# Substitutions in a minibinder against a putative pterin-4-alpha-carbinolamine dehydratase

A surface where a helix lies beside a strand poses a mixed chemical problem: a binder has to cover aliphatic and aromatic side chains while accommodating the polar groups among them. Such a site on a putative pterin-4-alpha-carbinolamine dehydratase from Actinomycetes was the target of a 77-residue minibinder.

Target sequence: MRREVPGAAGGARLGDMSADADNARPDADDRTRLTEEQIAEGLVDLPGWAFSEGSLTYTAVCETPQAAINLVAAIGQAANSQDHHPDLLWSYDEVTLDLRSHDVDGVTRRDLKLARSVSALSGEFDATPLGMD

Starting binder sequence: SNYWRENMSEEERKIIEEKAKEFMEVETPDELIEKREEVKEEAKKLTDNPDVYEELAEAATKALFRLLQKQFEEENQ

All structures and binding effects were computed rather than measured, and may be mistaken.

The target presented Pro65, Gln66, Ile69, Val72 and Ala73 on the helix, Leu88, Leu89, Trp90 and Ser91 on the strand, and Tyr92 in a loop. The binder faced them with its second and third helices. A script chose the substitutions, and each trial was built on and compared with the current lead, initially the starting design.

## Trial 1: p.Leu32Met and p.Glu54Val

With p.Leu32Met and p.Glu54Val, computed binding went down sharply. Methionine in helix 2 lay against target Trp90 as leucine had, and position 54 in helix 3 still only grazed target Leu89. The contacts did not explain the loss, and neither substitution could be blamed alone.

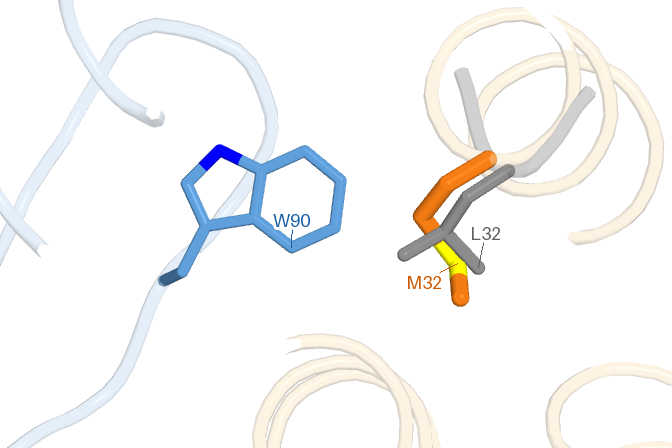
The p.Leu32Met substitution beside target Trp90, with the old side chain gray, the new one orange and the target blue. These views use one predicted model apiece and draw its polar contacts as dashes; the discussion ignores those that don't recur across predictions.

## Trial 2: p.Thr61Trp

The helix 3 substitution p.Thr61Trp was predicted to be very harmful. Threonine had contacted target Leu88 and hydrogen-bonded to the backbone of target Trp90, whereas the variant could not be placed reliably. Both the missing hydroxyl and the bulky indole may have contributed.

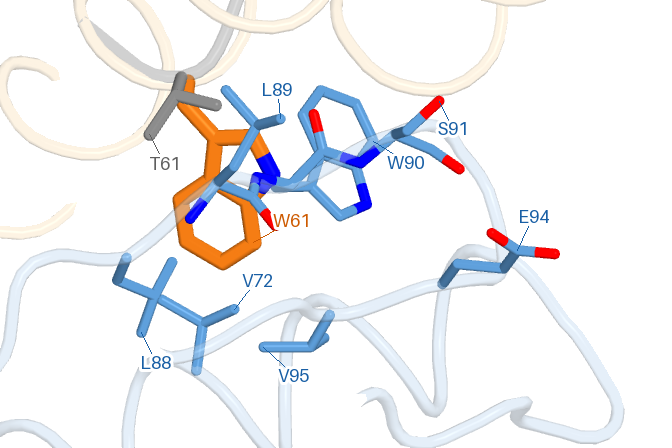
The p.Thr61Trp variant overlaid on the earlier pose, near target Leu88, Leu89, Trp90 and Ser91.

## Trial 3: p.Thr61Val

For p.Thr61Val, a large reduction in affinity was expected. Again, no dependable binding arrangement emerged. Valine resembles threonine in size and branching but has a methyl in place of the hydroxyl, which suggested that the hydrogen bond to the target backbone mattered.

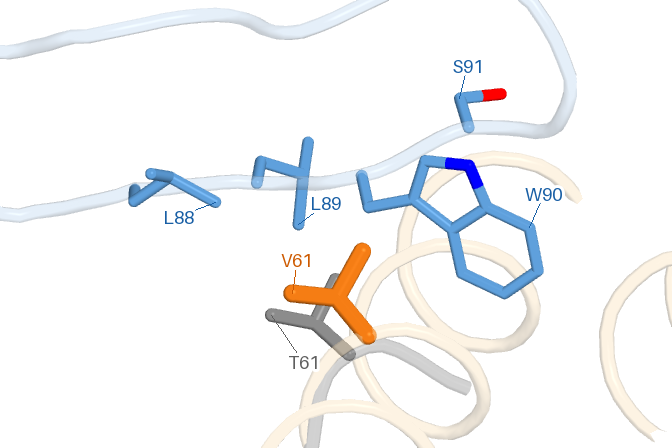
The p.Thr61Val variant overlaid on the earlier pose, beside target Leu88 through Ser91.

## Trial 4: p.Leu68Glu

Computed binding fell steeply with p.Leu68Glu. This helix 3 leucine had covered target Val72 and Ala73; glutamate only brushed them and Ile69, and the binder moved. A carboxylate was probably a poor replacement over this nonpolar patch, at least in this arrangement.

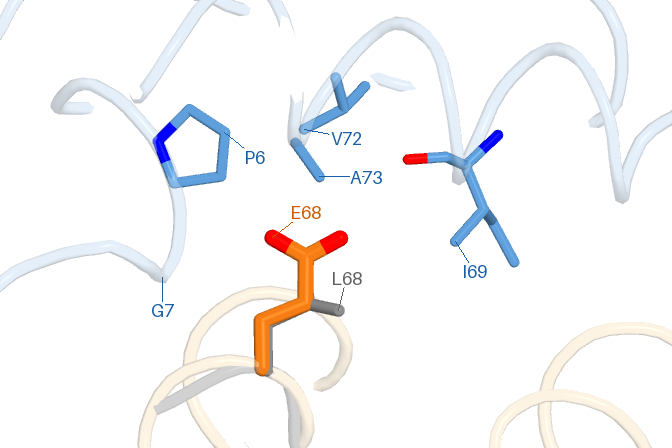
The p.Leu68Glu substitution near target Ile69, Val72 and Ala73.

## Trial 5: p.Glu54Gln and p.Leu64Met

Together, p.Glu54Gln and p.Leu64Met were expected to reduce affinity greatly. Binder position 54 kept its marginal contact with target Leu89, while Met64 in helix 3 met target Ile69, Val72 and Trp90, as leucine had. These unchanged partners offered no explanation.

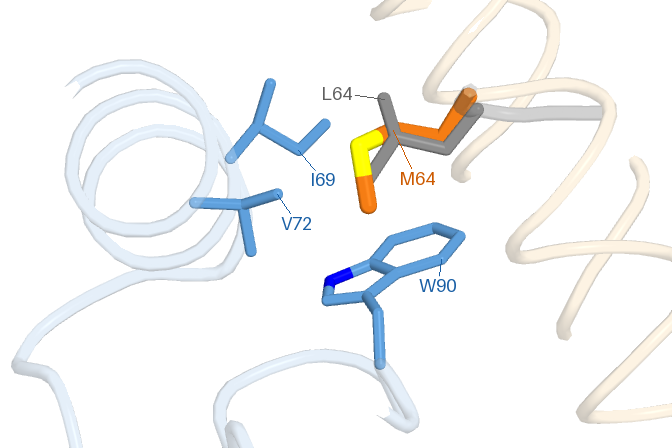
The p.Leu64Met substitution among target Ile69, Val72 and Trp90.

## Trial 6: p.Leu64Met

Alone, p.Leu64Met was predicted to be strongly harmful. Leucine had bridged the target's helix and strand, but with methionine the binder's placement became uncertain. Branched leucine may have filled that space better than a flexible chain, and this substitution could have accounted for the preceding loss.

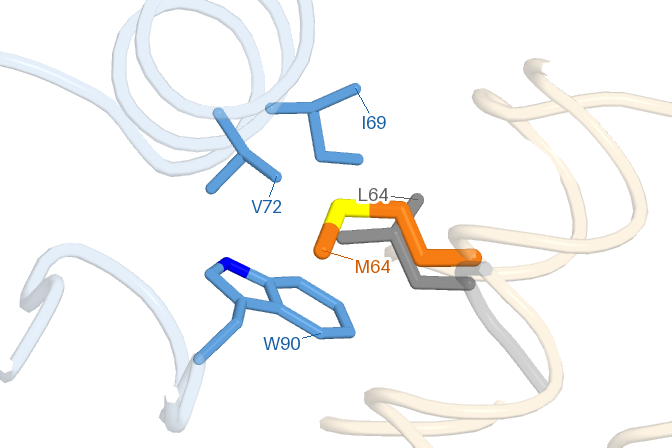
Target Ile69, Val72 and Trp90 around p.Leu64Met.

## Trial 7: p.Lys40Met

Computed binding went up with p.Lys40Met, and this variant became the current lead. Neither side chain at this helix 2 position touched the target consistently. Elsewhere, binder Ile33 gained contact with target Trp90, and binder Arg36 settled against target Ser91, so the benefit was probably indirect.

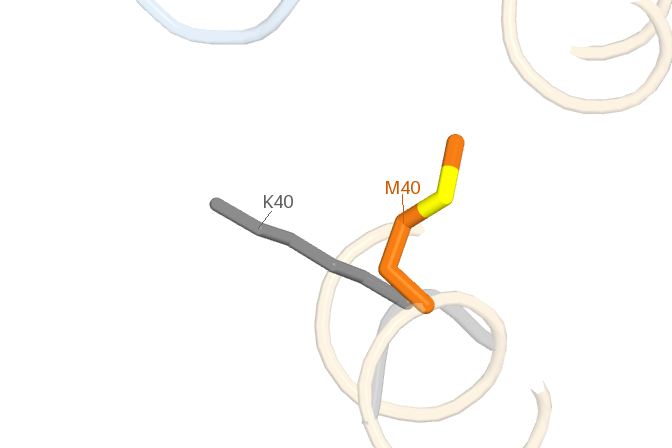
The p.Lys40Met substitution, with no target residue close enough to be drawn.

## Trial 8: p.Phe65Met

The substitution p.Phe65Met was predicted to be harmless but brought no gain, and was not kept. Although the binder moved, methionine preserved phenylalanine's contacts with target Val72 and Leu88. This helix 3 position apparently did not require a ring.

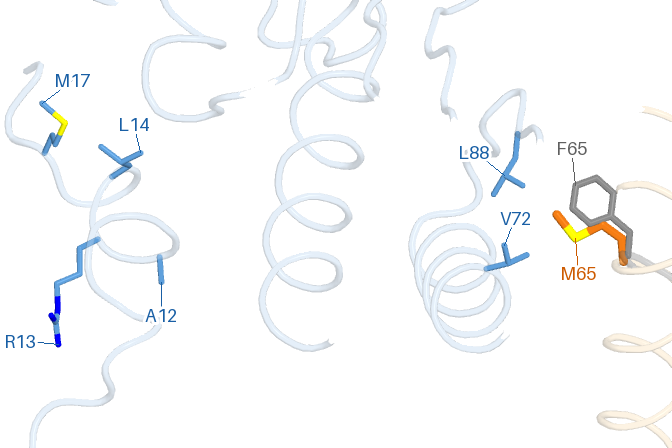
The p.Phe65Met substitution with target residues including Val72 and Leu88.

## Trial 9: p.Arg36Tyr and p.Phe72Tyr

The pair p.Arg36Tyr and p.Phe72Tyr was expected to enhance affinity, and both joined the current lead. Like arginine, Tyr36 in helix 2 lay along target Trp90, Ser91 and Tyr92 and hydrogen-bonded to Ser91. The binder repositioned, and its Glu37 gained a hydrogen bond to target Tyr92. Binder position 72 made no lasting contact before or after. A rigid ring plausibly suited the two target aromatics, although neither substitution was tested alone.

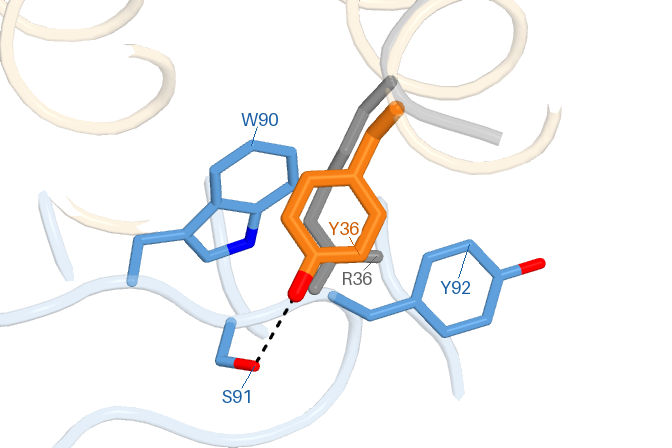
The p.Arg36Tyr substitution beside target Trp90, Ser91 and Tyr92.

## Trial 10: p.Pro29Ala

With p.Pro29Ala, computed binding hardly changed, and the current lead stood. Proline in helix 2 had rested on target Ile69, whereas alanine only skimmed Gln66 and Ile69 as the binder moved. The proline contact therefore seemed dispensable.

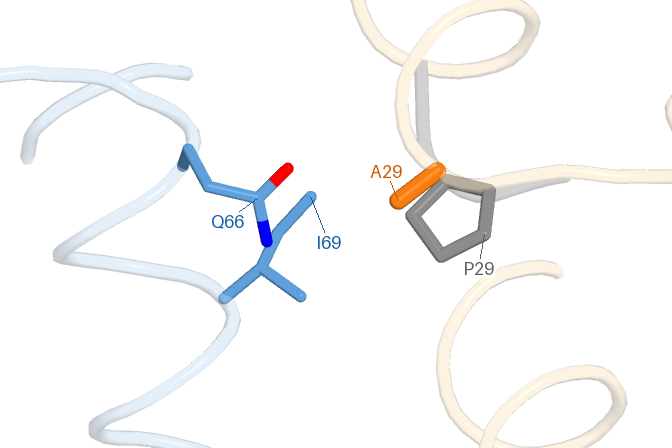
The p.Pro29Ala substitution near target Gln66 and Ile69.

## Trial 11: p.Tyr36His and p.Ala57Asn

Combining p.Tyr36His with p.Ala57Asn was predicted to be very harmful. Histidine still met target Trp90 and Tyr92 but lost both the contact and the hydrogen bond with Ser91. Asn57 in helix 3 kept alanine's contact with target Leu89 and made its own hydrogen bond to Ser91. The smaller, more polar ring may have covered the strand poorly, but the two effects were not separated.

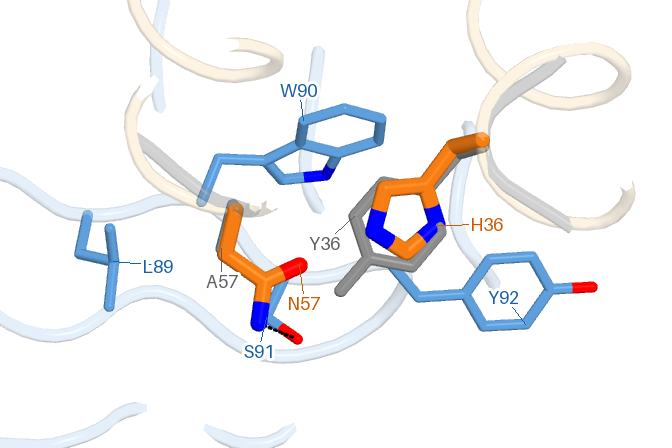
Target Leu89, Trp90, Ser91 and Tyr92 with p.Tyr36His and p.Ala57Asn.

## Trial 12: p.Leu68Glu

Repeated on the current lead, p.Leu68Glu left computed binding about level and was not adopted. Glutamate gave up leucine's contact with target Val72 but stayed against Ala73 and hydrogen-bonded to its backbone. The binder shifted, bringing its Thr61 against target Trp90. These interactions, not seen in trial 4, may have offset the loss of leucine.

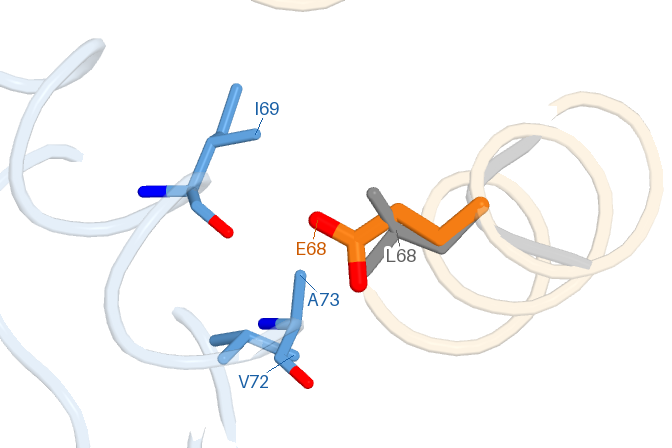
Target Ile69, Val72 and Ala73 beside p.Leu68Glu.

## Trial 13: p.Ile33Val and p.Ala57Lys

No appreciable change in affinity was expected from p.Ile33Val with p.Ala57Lys, and neither was retained. The shorter valine in helix 2 kept target Pro65 and Tyr92 but lost Gln66 and Ile69, while lysine reached target Ser91 as well as Leu89. Either both were tolerated or their effects cancelled.

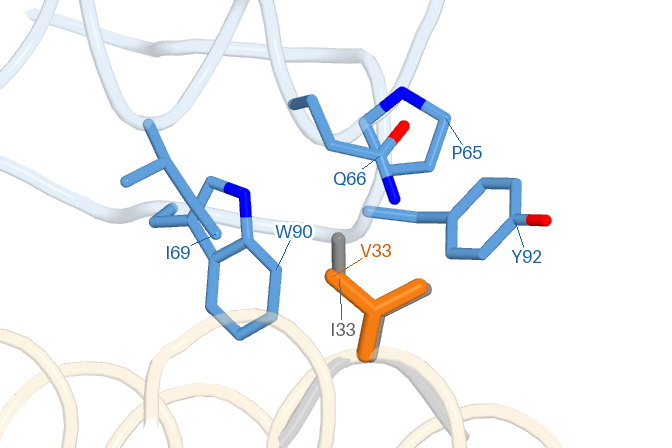
The p.Ile33Val substitution among target Pro65, Gln66, Ile69, Trp90 and Tyr92.

## Trial 14: p.Tyr36Leu and p.Glu37Ser

Computed binding went down with p.Tyr36Leu and p.Glu37Ser. In the repositioned binder, leucine still touched target Trp90, Ser91 and Tyr92 but made no hydrogen bond to Ser91. The short serine scarcely reached target Tyr92, to which glutamate had hydrogen-bonded. Losing the ring, the polar contacts or both could have been responsible.

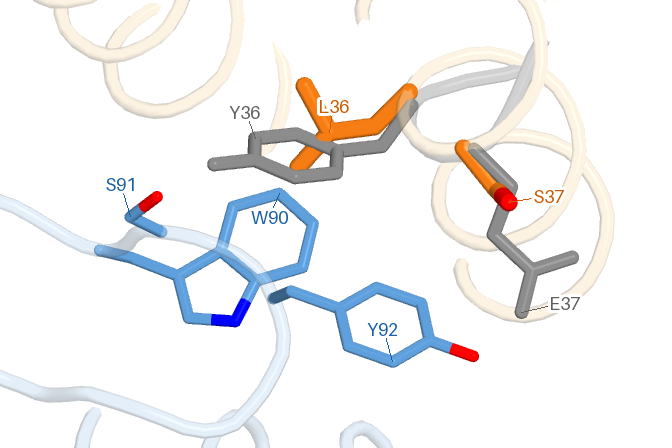
Target Trp90, Ser91 and Tyr92 with p.Tyr36Leu and p.Glu37Ser.

## Trial 15: p.Tyr36Leu

By itself, p.Tyr36Leu was expected to reduce affinity severely. Leucine retained target Trp90 and Tyr92 but lost Ser91 entirely; the binder moved, and its Glu37 no longer hydrogen-bonded to Tyr92. Tyrosine thus appeared to help align helix 2. The milder loss in trial 14 may have reflected the Ser91 contact that survived there.

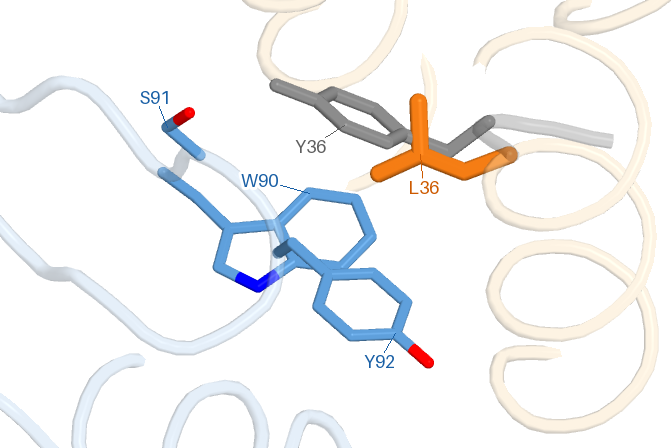
The p.Tyr36Leu substitution beside target Trp90, Ser91 and Tyr92.

## Trial 16: p.Tyr36Phe and p.Ala57Lys

The combination of p.Tyr36Phe and p.Ala57Lys was predicted to be neutral, leaving the current lead in place. Despite some movement, phenylalanine maintained contact with target Trp90, Ser91 and Tyr92 without the hydrogen bond, and lysine again added Ser91 to its Leu89 contact. The six-membered ring probably mattered more than the hydroxyl, though lysine could have compensated.

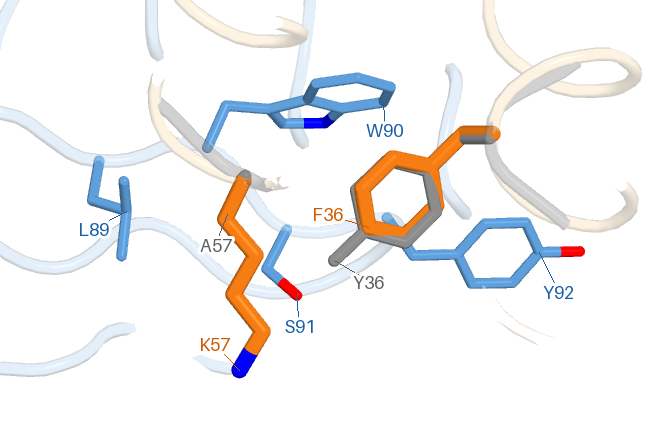
Target Leu89 through Tyr92 with p.Tyr36Phe and p.Ala57Lys.

## Trial 17: p.Pro29Val

Computed binding held steady with p.Pro29Val, which was not carried forward. Valine took over proline's contact with target Ile69, while the binder shifted and its Ile33 lost target Gln66. Position 29 again appeared permissive.

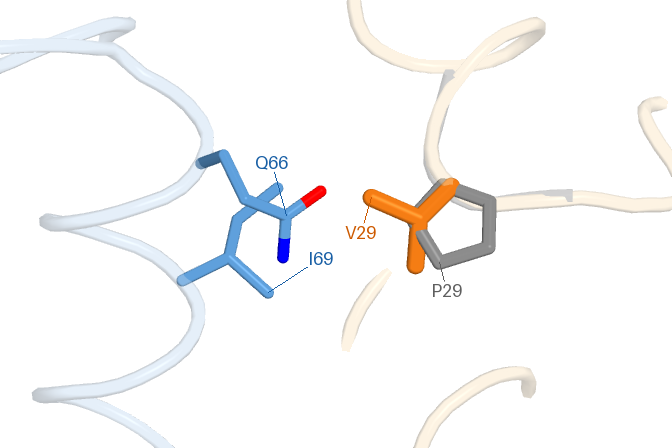
The p.Pro29Val substitution near target Gln66 and Ile69.

## Trial 18: p.Ala57Phe and p.Thr61Val

With p.Ala57Phe and p.Thr61Val, computed binding dropped sharply. The binder adopted a different arrangement, in which position 57 left target Leu89 for Pro65, Ala68, Ile69, Trp90 and Tyr92. Binder Val61 met target Ile69 instead of Leu88, and the backbone hydrogen bond was gone. This agreed with trial 3, although phenylalanine's own effect remained unresolved.

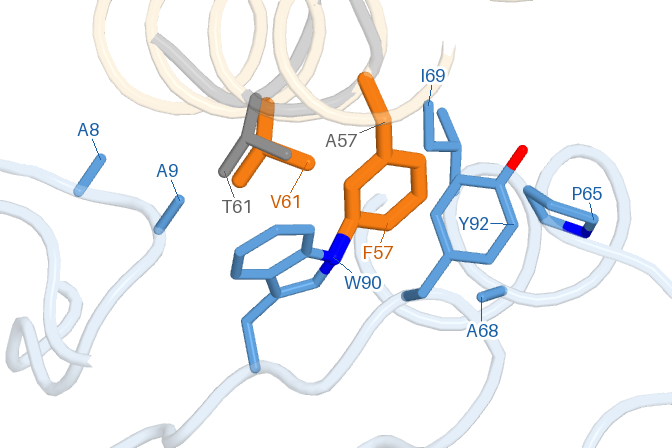
The p.Ala57Phe and p.Thr61Val substitutions with target Pro65, Ala68, Ile69, Trp90 and Tyr92.

## Final design: p.Arg36Tyr, p.Lys40Met and p.Phe72Tyr

The best design came from trial 9. It had a confidently modelled interface and was predicted to bind far better than the starting design.

Final binder sequence: SNYWRENMSEEERKIIEEKAKEFMEVETPDELIEKYEEVMEEAKKLTDNPDVYEELAEAATKALFRLLQKQYEEENQ

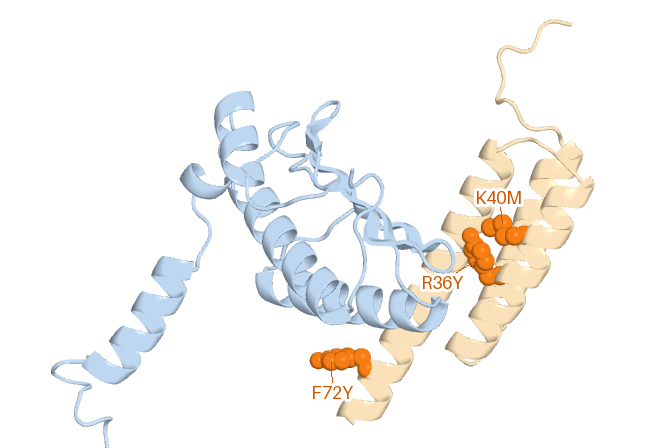
The final complex, with the target pale blue, the binder pale orange and side chains that differ from the start as orange spheres.

## What the predictions favored

Along the target strand, the predictions favored threonine at binder position 61, hydrogen-bonded to the Trp90 backbone, and tyrosine or possibly phenylalanine at position 36, spanning Trp90, Ser91 and Tyr92. Leucine was preferred at position 64, between the target's helix and strand. Binder Glu37 supplied a hydrogen bond to target Tyr92, and Met40 helped without consistently touching the target.

Binder positions 29 and 65 accepted the other nonpolar residues tried, while glutamate at 68 was tolerated in only one of two backgrounds, making leucine the safer choice. The predictions argued most clearly against valine or tryptophan at 61, methionine at 64 and leucine at 36.